# Substitutions in a two-helix minibinder against a PilZ domain

The target was a PilZ domain from Gammaproteobacteria, with the sequence: MITQDDKRDFRRMQIEVPIRILVDGKEPEDGVCRDLSATGLAFASKHEFVIGQEVQISISAGGVLPPLEARVNVVRSDYERETGYYEMGGKIIEILQ

The starting minibinder, 63 residues long, had the sequence: SKEALEKAQEEFEEAKEEIEEMLEEAEEGGGEDEENEQAKKILKATYHWLERFFVVNILKALQ

A model of the two together, with the target as the first chain:
Amino acid sequence: MITQDDKRDFRRMQIEVPIRILVDGKEPEDGVCRDLSATGLAFASKHEFVIGQEVQISISAGGVLPPLEARVNVVRSDYERETGYYEMGGKIIEILQ
Amino acid sequence: SKEALEKAQEEFEEAKEEIEEMLEEAEEGGGEDEENEQAKKILKATYHWLERFFVVNILKALQ
């Protein structure tokens, strides 16, 4: 049985790829995925998404590879004054498709 | 560069082993819960995407 108590985190792979962040009924926001693991991601955007918010994230690999479409629950969000970005962490709750 | 390619391949293989170990533990747990089955689906889909992502990026680096 896979539980959060058994393993805290999967290995995170630094990928630095563009993403689109969608919230129902709104225009997509641009962002960047900093790293990705099997169950979570770190991402950044100029738009704030708050802890507990669910967003749909489209992770682009460029060109021929279809994007990874995921529903993500925001679990961390910190403002970085030096860059003007919100650095966020999300838990993947559903893969769309 | 060749060194960056080798490093990325090593990182991918390490992640693959970790994910395979987690999937094996989930199968040994009997697979009785829908929460466990949902977690396995997420792990497989994310891992499959990561595998293809690295292949694509390795091919681009060879160009």

The site on the target comprised an N-terminal loop (Phe10 to Ile15), the segment from Leu36 to Thr39, a strand-loop-strand stretch (Ile59 to Leu68) and a C-terminal strand (Ile92 to Ile95). All structures and outcomes described here were computed, and none was tested by experiment. Each design was made from the parent sequence, meaning the best one so far, and compared with it. The first parent was the starting minibinder, which could not be placed on the target with confidence.

1. Q38R+I42E was predicted to destabilize the complex and was discarded. Both substitutions put charges on the binder's second helix, one in place of a hydrophobic side chain. Since neither parent nor variant had a reliable binding mode, contacts could not explain the decline.

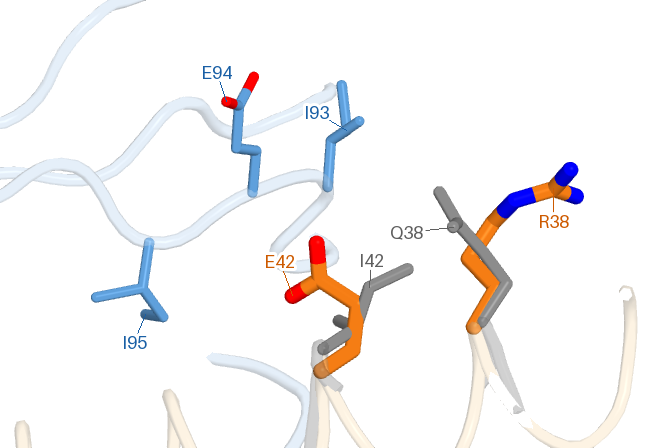
I42E and Q38R near target Ile93, Glu94 and Ile95, with the old binder laid onto the new pose (in close-ups, old side chains are gray, new ones orange and target residues blue). Dashes in these pictures mark polar contacts in a single prediction; only those that persist from model to model count as bonds in the text.

2. A15G+G29K scored about level with the parent sequence, which was retained. The pair removed a methyl group from the middle of the first helix and added a lysine at its end. The binder's placement remained uncertain.

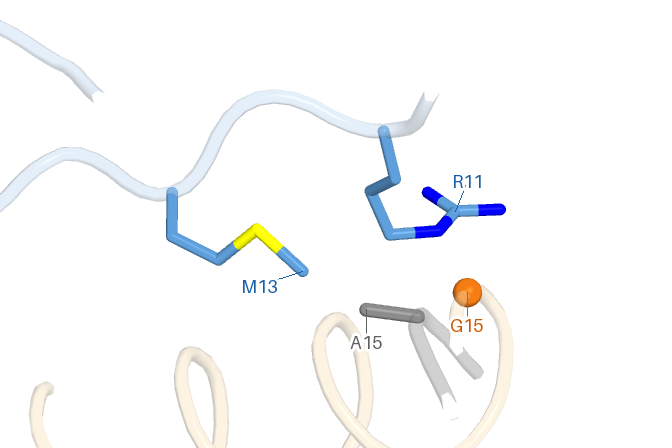
A15G with target Arg11 and Met13.

3. E11K+F54N+V56A made no appreciable difference to the prediction and was not kept. The variant could be positioned, but the new residues contributed little contact. Binder Lys11 grazed target Met13 and Gln14, binder Ala56 lay at the fringe of target Ala61, Gly62 and Leu65, and Asn54 found no lasting partner.

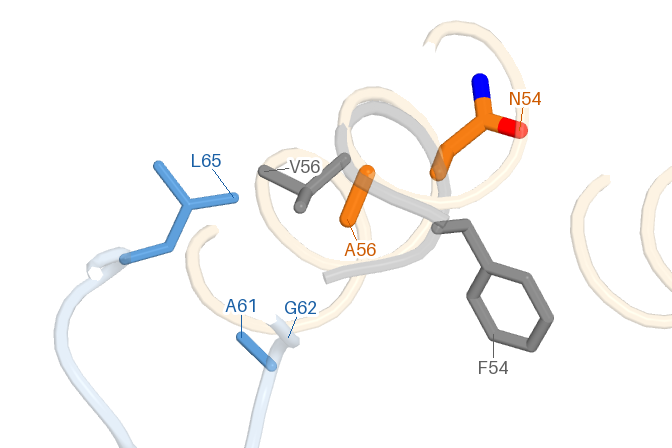
V56A and F54N, with the old binder laid onto the new pose and target Ala61, Gly62 and Leu65 drawn.

4. With M22W+L43W+F53H, predicted stability was essentially unchanged, and the parent sequence stood. Adding a tryptophan to each helix, together with a more polar ring at position 53, did not give the binder a defined position on the target.

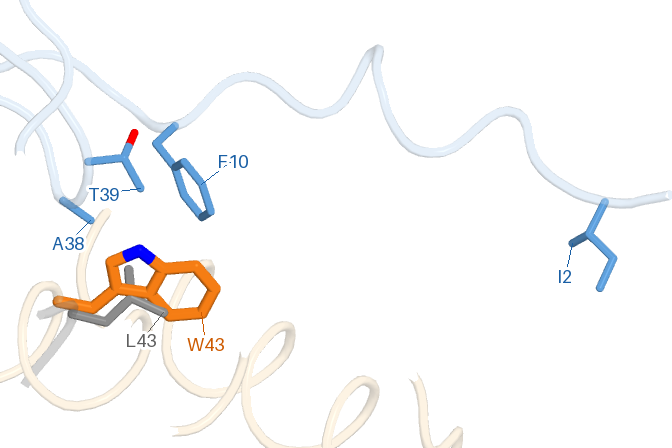
L43W with target Ile2, Phe10, Ala38 and Thr39.

5. E14R+A15R+W49L scored below the parent sequence and was dropped. It placed adjacent positive charges on the first helix and removed a large aromatic ring from the second. No dependable model of the interface emerged, so the cause remained open.

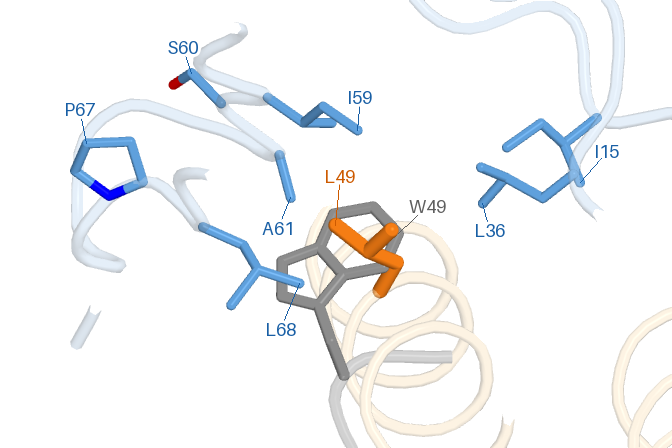
W49L with target Ile15, Leu36, Ile59 to Ala61, Pro67 and Leu68.

6. T46V+W49F was predicted to stabilize the complex and became the parent sequence. The binder now had a well-defined position. Its Val46 rested against target Leu36 and Ala38, while its Phe49, one helical turn away, occupied a largely hydrophobic pocket formed by target Ile15, Leu36, Ile59, Ser60, Ala61 and Leu68. Each substitution removed a polar group, the threonine hydroxyl or the indole NH, which plausibly suited this nonpolar surface. Their separate contributions were not resolved.

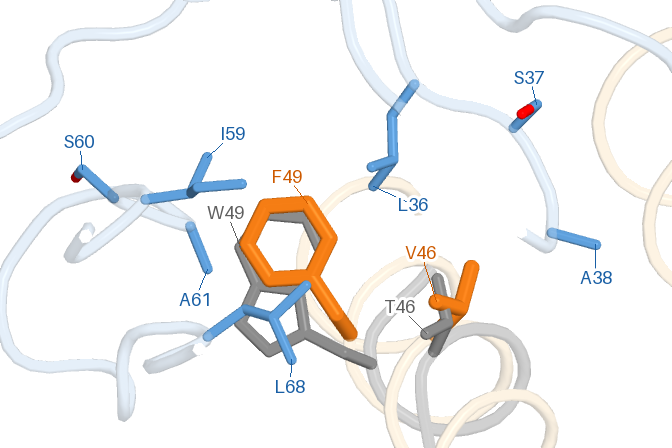
W49F and T46V with target Leu36 to Ala38, Ile59 to Ala61 and Leu68.

7. The prediction for E14D+F49W fell below that for the new parent, and the design was set aside. Binder Glu14 had formed a salt bridge with target Arg11, which the shorter aspartate only brushed. The restored tryptophan kept the pocket contacts, reached target Val17 and hydrogen-bonded to the backbone of Ile59 and Ser60. The lost ion pair, the bulkier ring or both may have outweighed these additions.

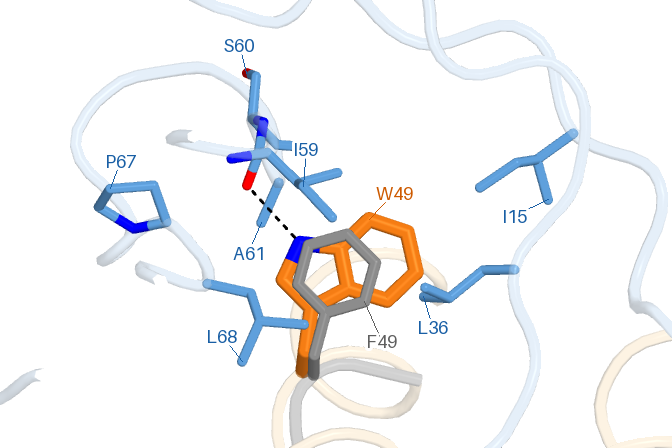
F49W with target Ile15, Leu36, Ile59 to Ala61, Pro67 and Leu68.

8. E14W+M22I+R52Y was predicted to destabilize the complex severely and was rejected. In the parent, binder Glu14 had paired with target Arg11, and binder Met22 had lain against target Phe10 and Ala38. Binder Arg52 had contacted target Leu65 and Pro66, with hydrogen bonds to the backbone of Pro66 and Pro67. Changing all three left no reliable binding mode, perhaps because rigid or branched side chains fitted poorly where flexible ones had been.

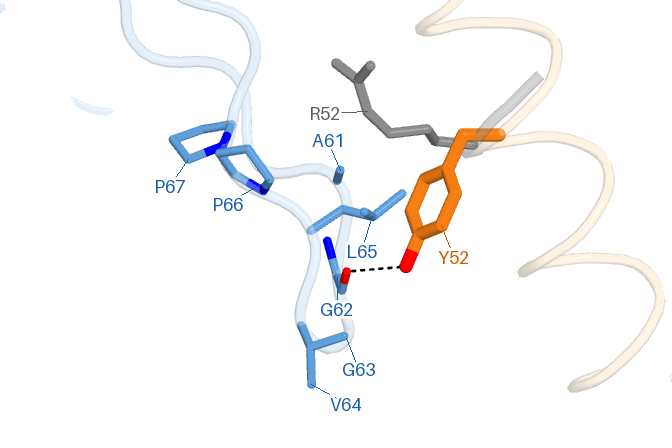
R52Y with target residues Ala61 to Pro67.

9. F12Y+E25D scored below the parent sequence, which stayed in place. Binder Tyr12 made fuller contact with target Met13 than the phenylalanine had, but Asp25 lacked the main-chain hydrogen bond between binder Glu25 and target Met1. Because that bond did not involve the side chain, any effect was probably indirect, possibly reflecting aspartate's lower helix propensity.

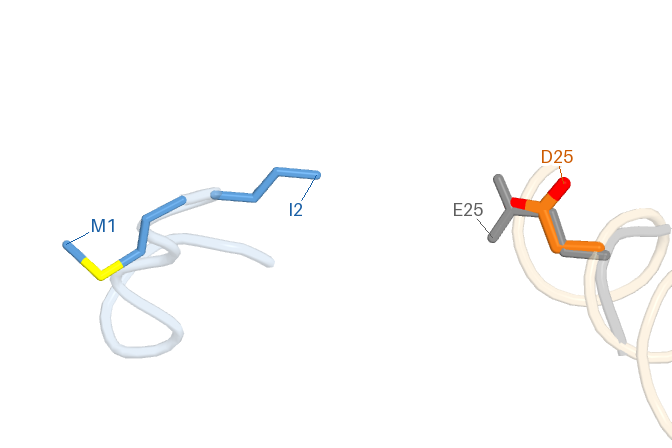
E25D with target Met1 and Ile2.

10. E14Q+E35R left the predicted stability much as it was and was not adopted. Binder Gln14 still lay against target Arg11, with a hydrogen bond replacing the salt bridge, and Arg35 gave up only a marginal contact with target Gln4. Set beside design 7, this suggested that reach and hydrogen bonding might matter more than charge at position 14.

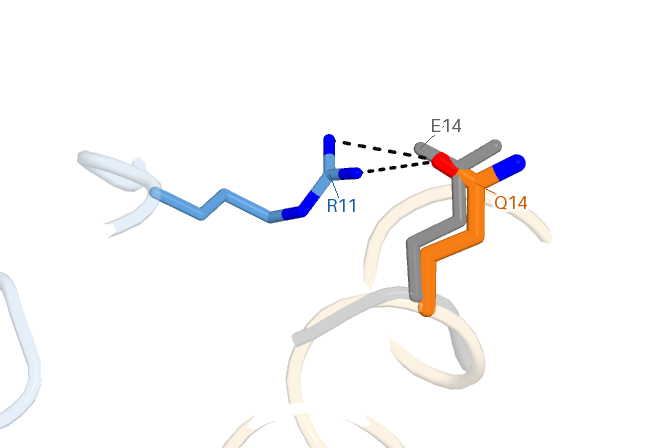
E14Q with target Arg11.

11. E14Y+A15N+I42Y scored far below the parent sequence and was abandoned. The binder could no longer be placed reliably. Its Glu14 had paired with target Arg11, its Ala15 had fitted against target Arg11 and Met13, and its Ile42 had lain on target Ile92, Ile93 and Ile95. Larger polar residues may have crowded the two hydrophobic contacts, although losing the glutamate could also have contributed.

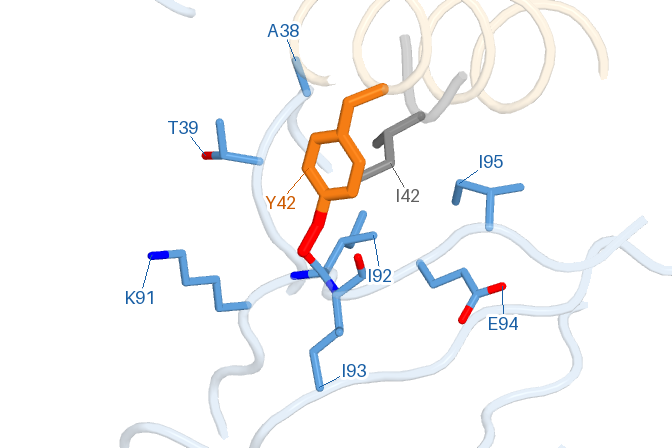
I42Y with target Ala38, Thr39 and Lys91 to Ile95.

12. A large predicted destabilization followed K41W+V46Y+L50T, so the parent sequence was kept. Again no defined binding mode survived. Binder Lys41 had only skimmed target Ile95, whereas binder Val46 had sat against target Leu36 and Ala38, and binder Leu50 against target Met13. Tyrosine was plausibly too large for the valine's space, and threonine offered less nonpolar surface than leucine, but neither was tested alone.

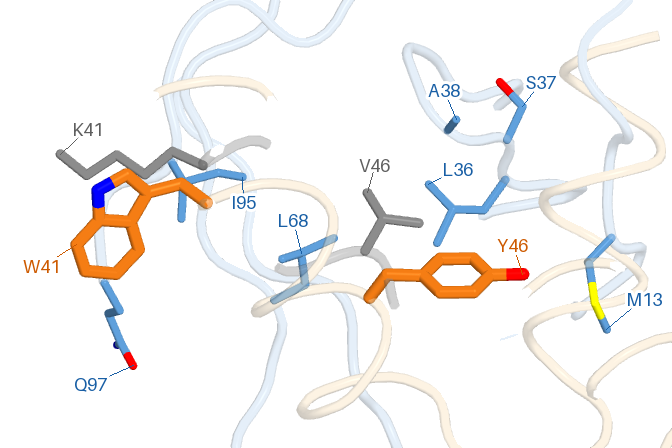
V46Y and K41W, with the variant laid onto the earlier design's pose and target Met13, Leu36 to Ala38, Leu68, Ile95 and Gln97 drawn.

13. R52N+V56R scored above the parent sequence and replaced it. Binder Asn52 kept contact with target Leu65 but lost the arginine's hydrogen bonds to the backbone of Pro66 and Pro67. One turn along, binder Arg56 lay against target Gly62 and Leu65, which valine had scarcely reached, and binder Leu50 gained contact with target Leu36. The long arginine side chain may have covered this loop better from its new position, and the former hydrogen bonds appeared dispensable.

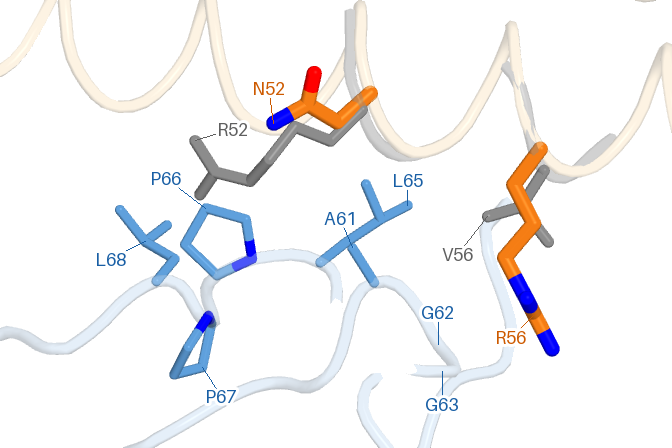
R52N and V56R with target Ala61 to Gly63 and Leu65 to Leu68.

14. A8M+A15V+M22E was predicted to stabilize the complex greatly and was carried forward. Binder Met8 reached target Met13, where alanine had made no steady contact, and binder Val15 lay against target Arg11 and Arg12 rather than Arg11 and Met13. Binder Glu22 gave up the methionine's contacts with target Ile2 and Ala38, kept Phe10 and formed a salt bridge with Arg8. Among the unchanged binder residues, Glu11 gained a hydrogen bond to the backbone of target Gln14, Glu18 gained packing against target Arg11, and Ile19 met target Ala38, although Phe49 lost target Ile15. The first helix seemed to match the basic yet partly hydrophobic N-terminal loop better, with the credit belonging to the set as a whole.

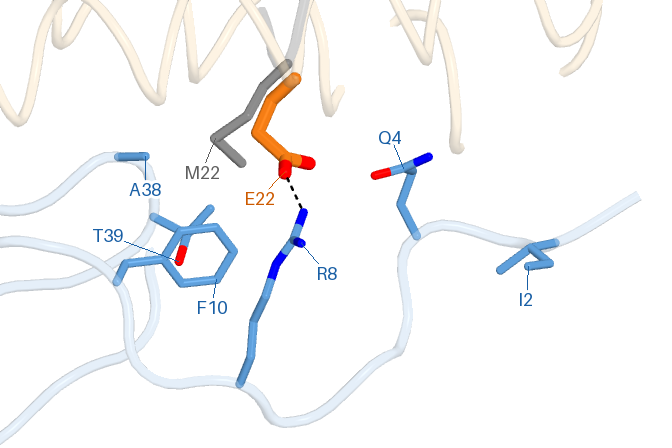
M22E with target Ile2, Gln4, Arg8, Phe10, Ala38 and Thr39.

15. L43F+F49V scored well below the parent sequence, a large setback, and was discarded. Binder Val49 retained target Leu36 and Leu68 but could not reach Ile59, Ser60 or Ala61, and binder Arg56 lost target Leu65. There were small gains, as binder Phe43 added target Thr39 to its contact with Ala38 and binder Ala45 met target Leu68. An underfilled pocket at position 49 was the likeliest explanation.

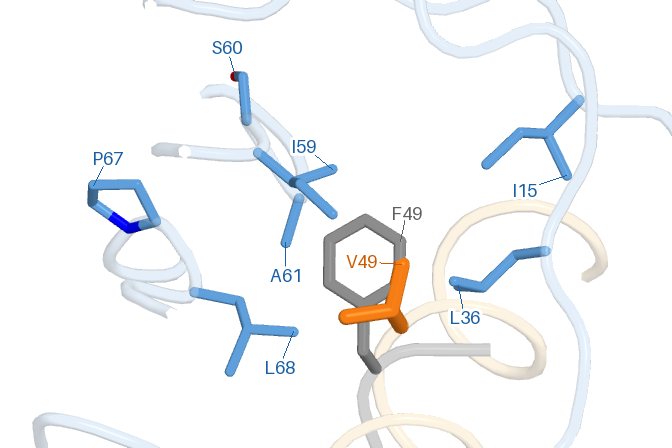
F49V with target Ile15, Leu36, Ile59 to Ala61, Pro67 and Leu68.

16. F12K+F49Y was predicted to destabilize the complex, and the parent sequence was retained. Contacts did not account for this. Binder Lys12 still lay against target Met13, and binder Val15 gained target Ser37. Binder Tyr49 kept the pocket contacts, adding target Ile15 and a hydrogen bond to the Ser60 backbone. As with tryptophan in design 7, burying a polar group may have cost more than its hydrogen bond returned, though the lysine could equally have been responsible.

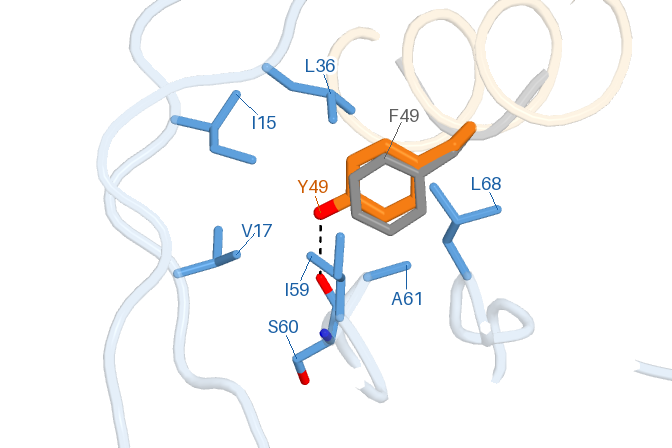
F49Y with target Ile15, Val17, Leu36, Ile59 to Ala61 and Leu68.

17. E18D+A39L+E51S scored above the parent sequence and succeeded it. Binder Asp18 preserved the glutamate's contact with target Phe10 and its hydrogen bond to the Arg11 backbone, while exchanging packing against Arg11 for a salt bridge. Binder Glu14 gained a backbone hydrogen bond with the same arginine, and binder Val15 moved from target Arg11 to Met13 and Ser37. Leu39 only grazed target Thr39, and position 51 made no steady contact before or after. The shorter acid was therefore the most plausible contributor, although it was not isolated.

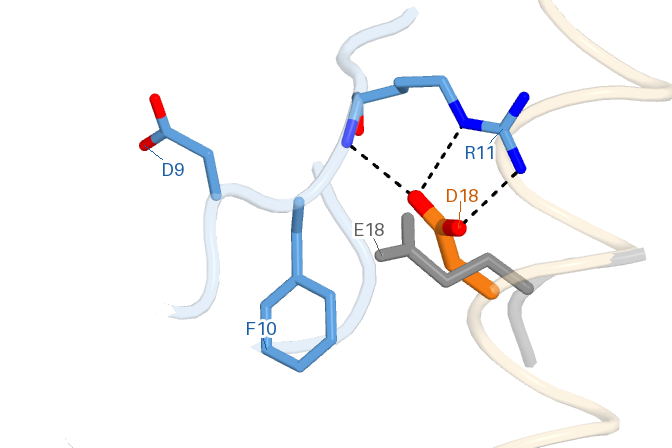
E18D with target Asp9, Phe10 and Arg11.

Design 17 was the best overall, scoring far above the starting minibinder with a confidently predicted interface. It combined the substitutions of designs 6, 13, 14 and 17 in the sequence: SKEALEKMQEEFEEVKEDIEEELEEAEEGGGEDEENEQLKKILKAVYHFLSNFFVRNILKALQ

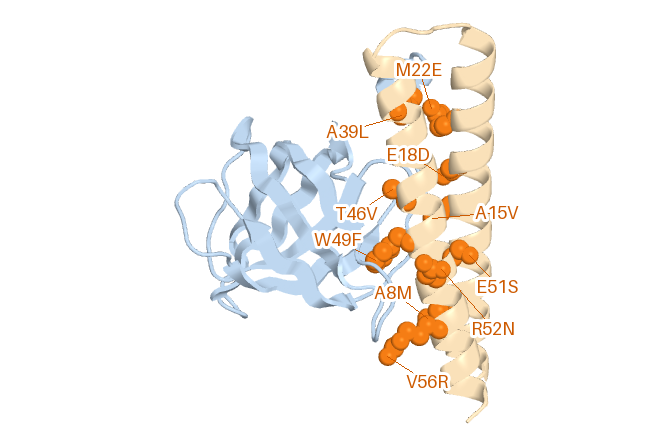
The final complex, with the target pale blue, the binder pale orange and side chains that differ from the start shown as orange spheres.

The predictions favored a hydrophobic face on the binder's second helix, centred on phenylalanine at position 49 in the pocket lined by target Leu36, Ile59, Ser60, Ala61 and Leu68. Around it, the preferred design had a compact Val46 against target Leu36 and Ala38, Ile42 on the C-terminal strand, and Leu50 and Phe53 at target Met13. Binder Asn52 and the long side chain of Arg56 covered target Leu65.

On the first helix, the predictions favored nonpolar residues near target Met13 (binder Met8, Phe12 and Val15) and acidic ones around target Arg11 (binder Glu14, Glu17 and Asp18), with glutamine apparently tolerated at position 14. Binder Glu22 remained against target Phe10, although its salt bridge to Arg8 was absent from the final model.

The predictions disfavored designs with aromatic residues at position 14, tyrosine at 42 or 46, or a smaller or more polar replacement for Phe49, even one that added hydrogen bonds. Because every design changed several residues at once, these preferences remained inferences from combinations.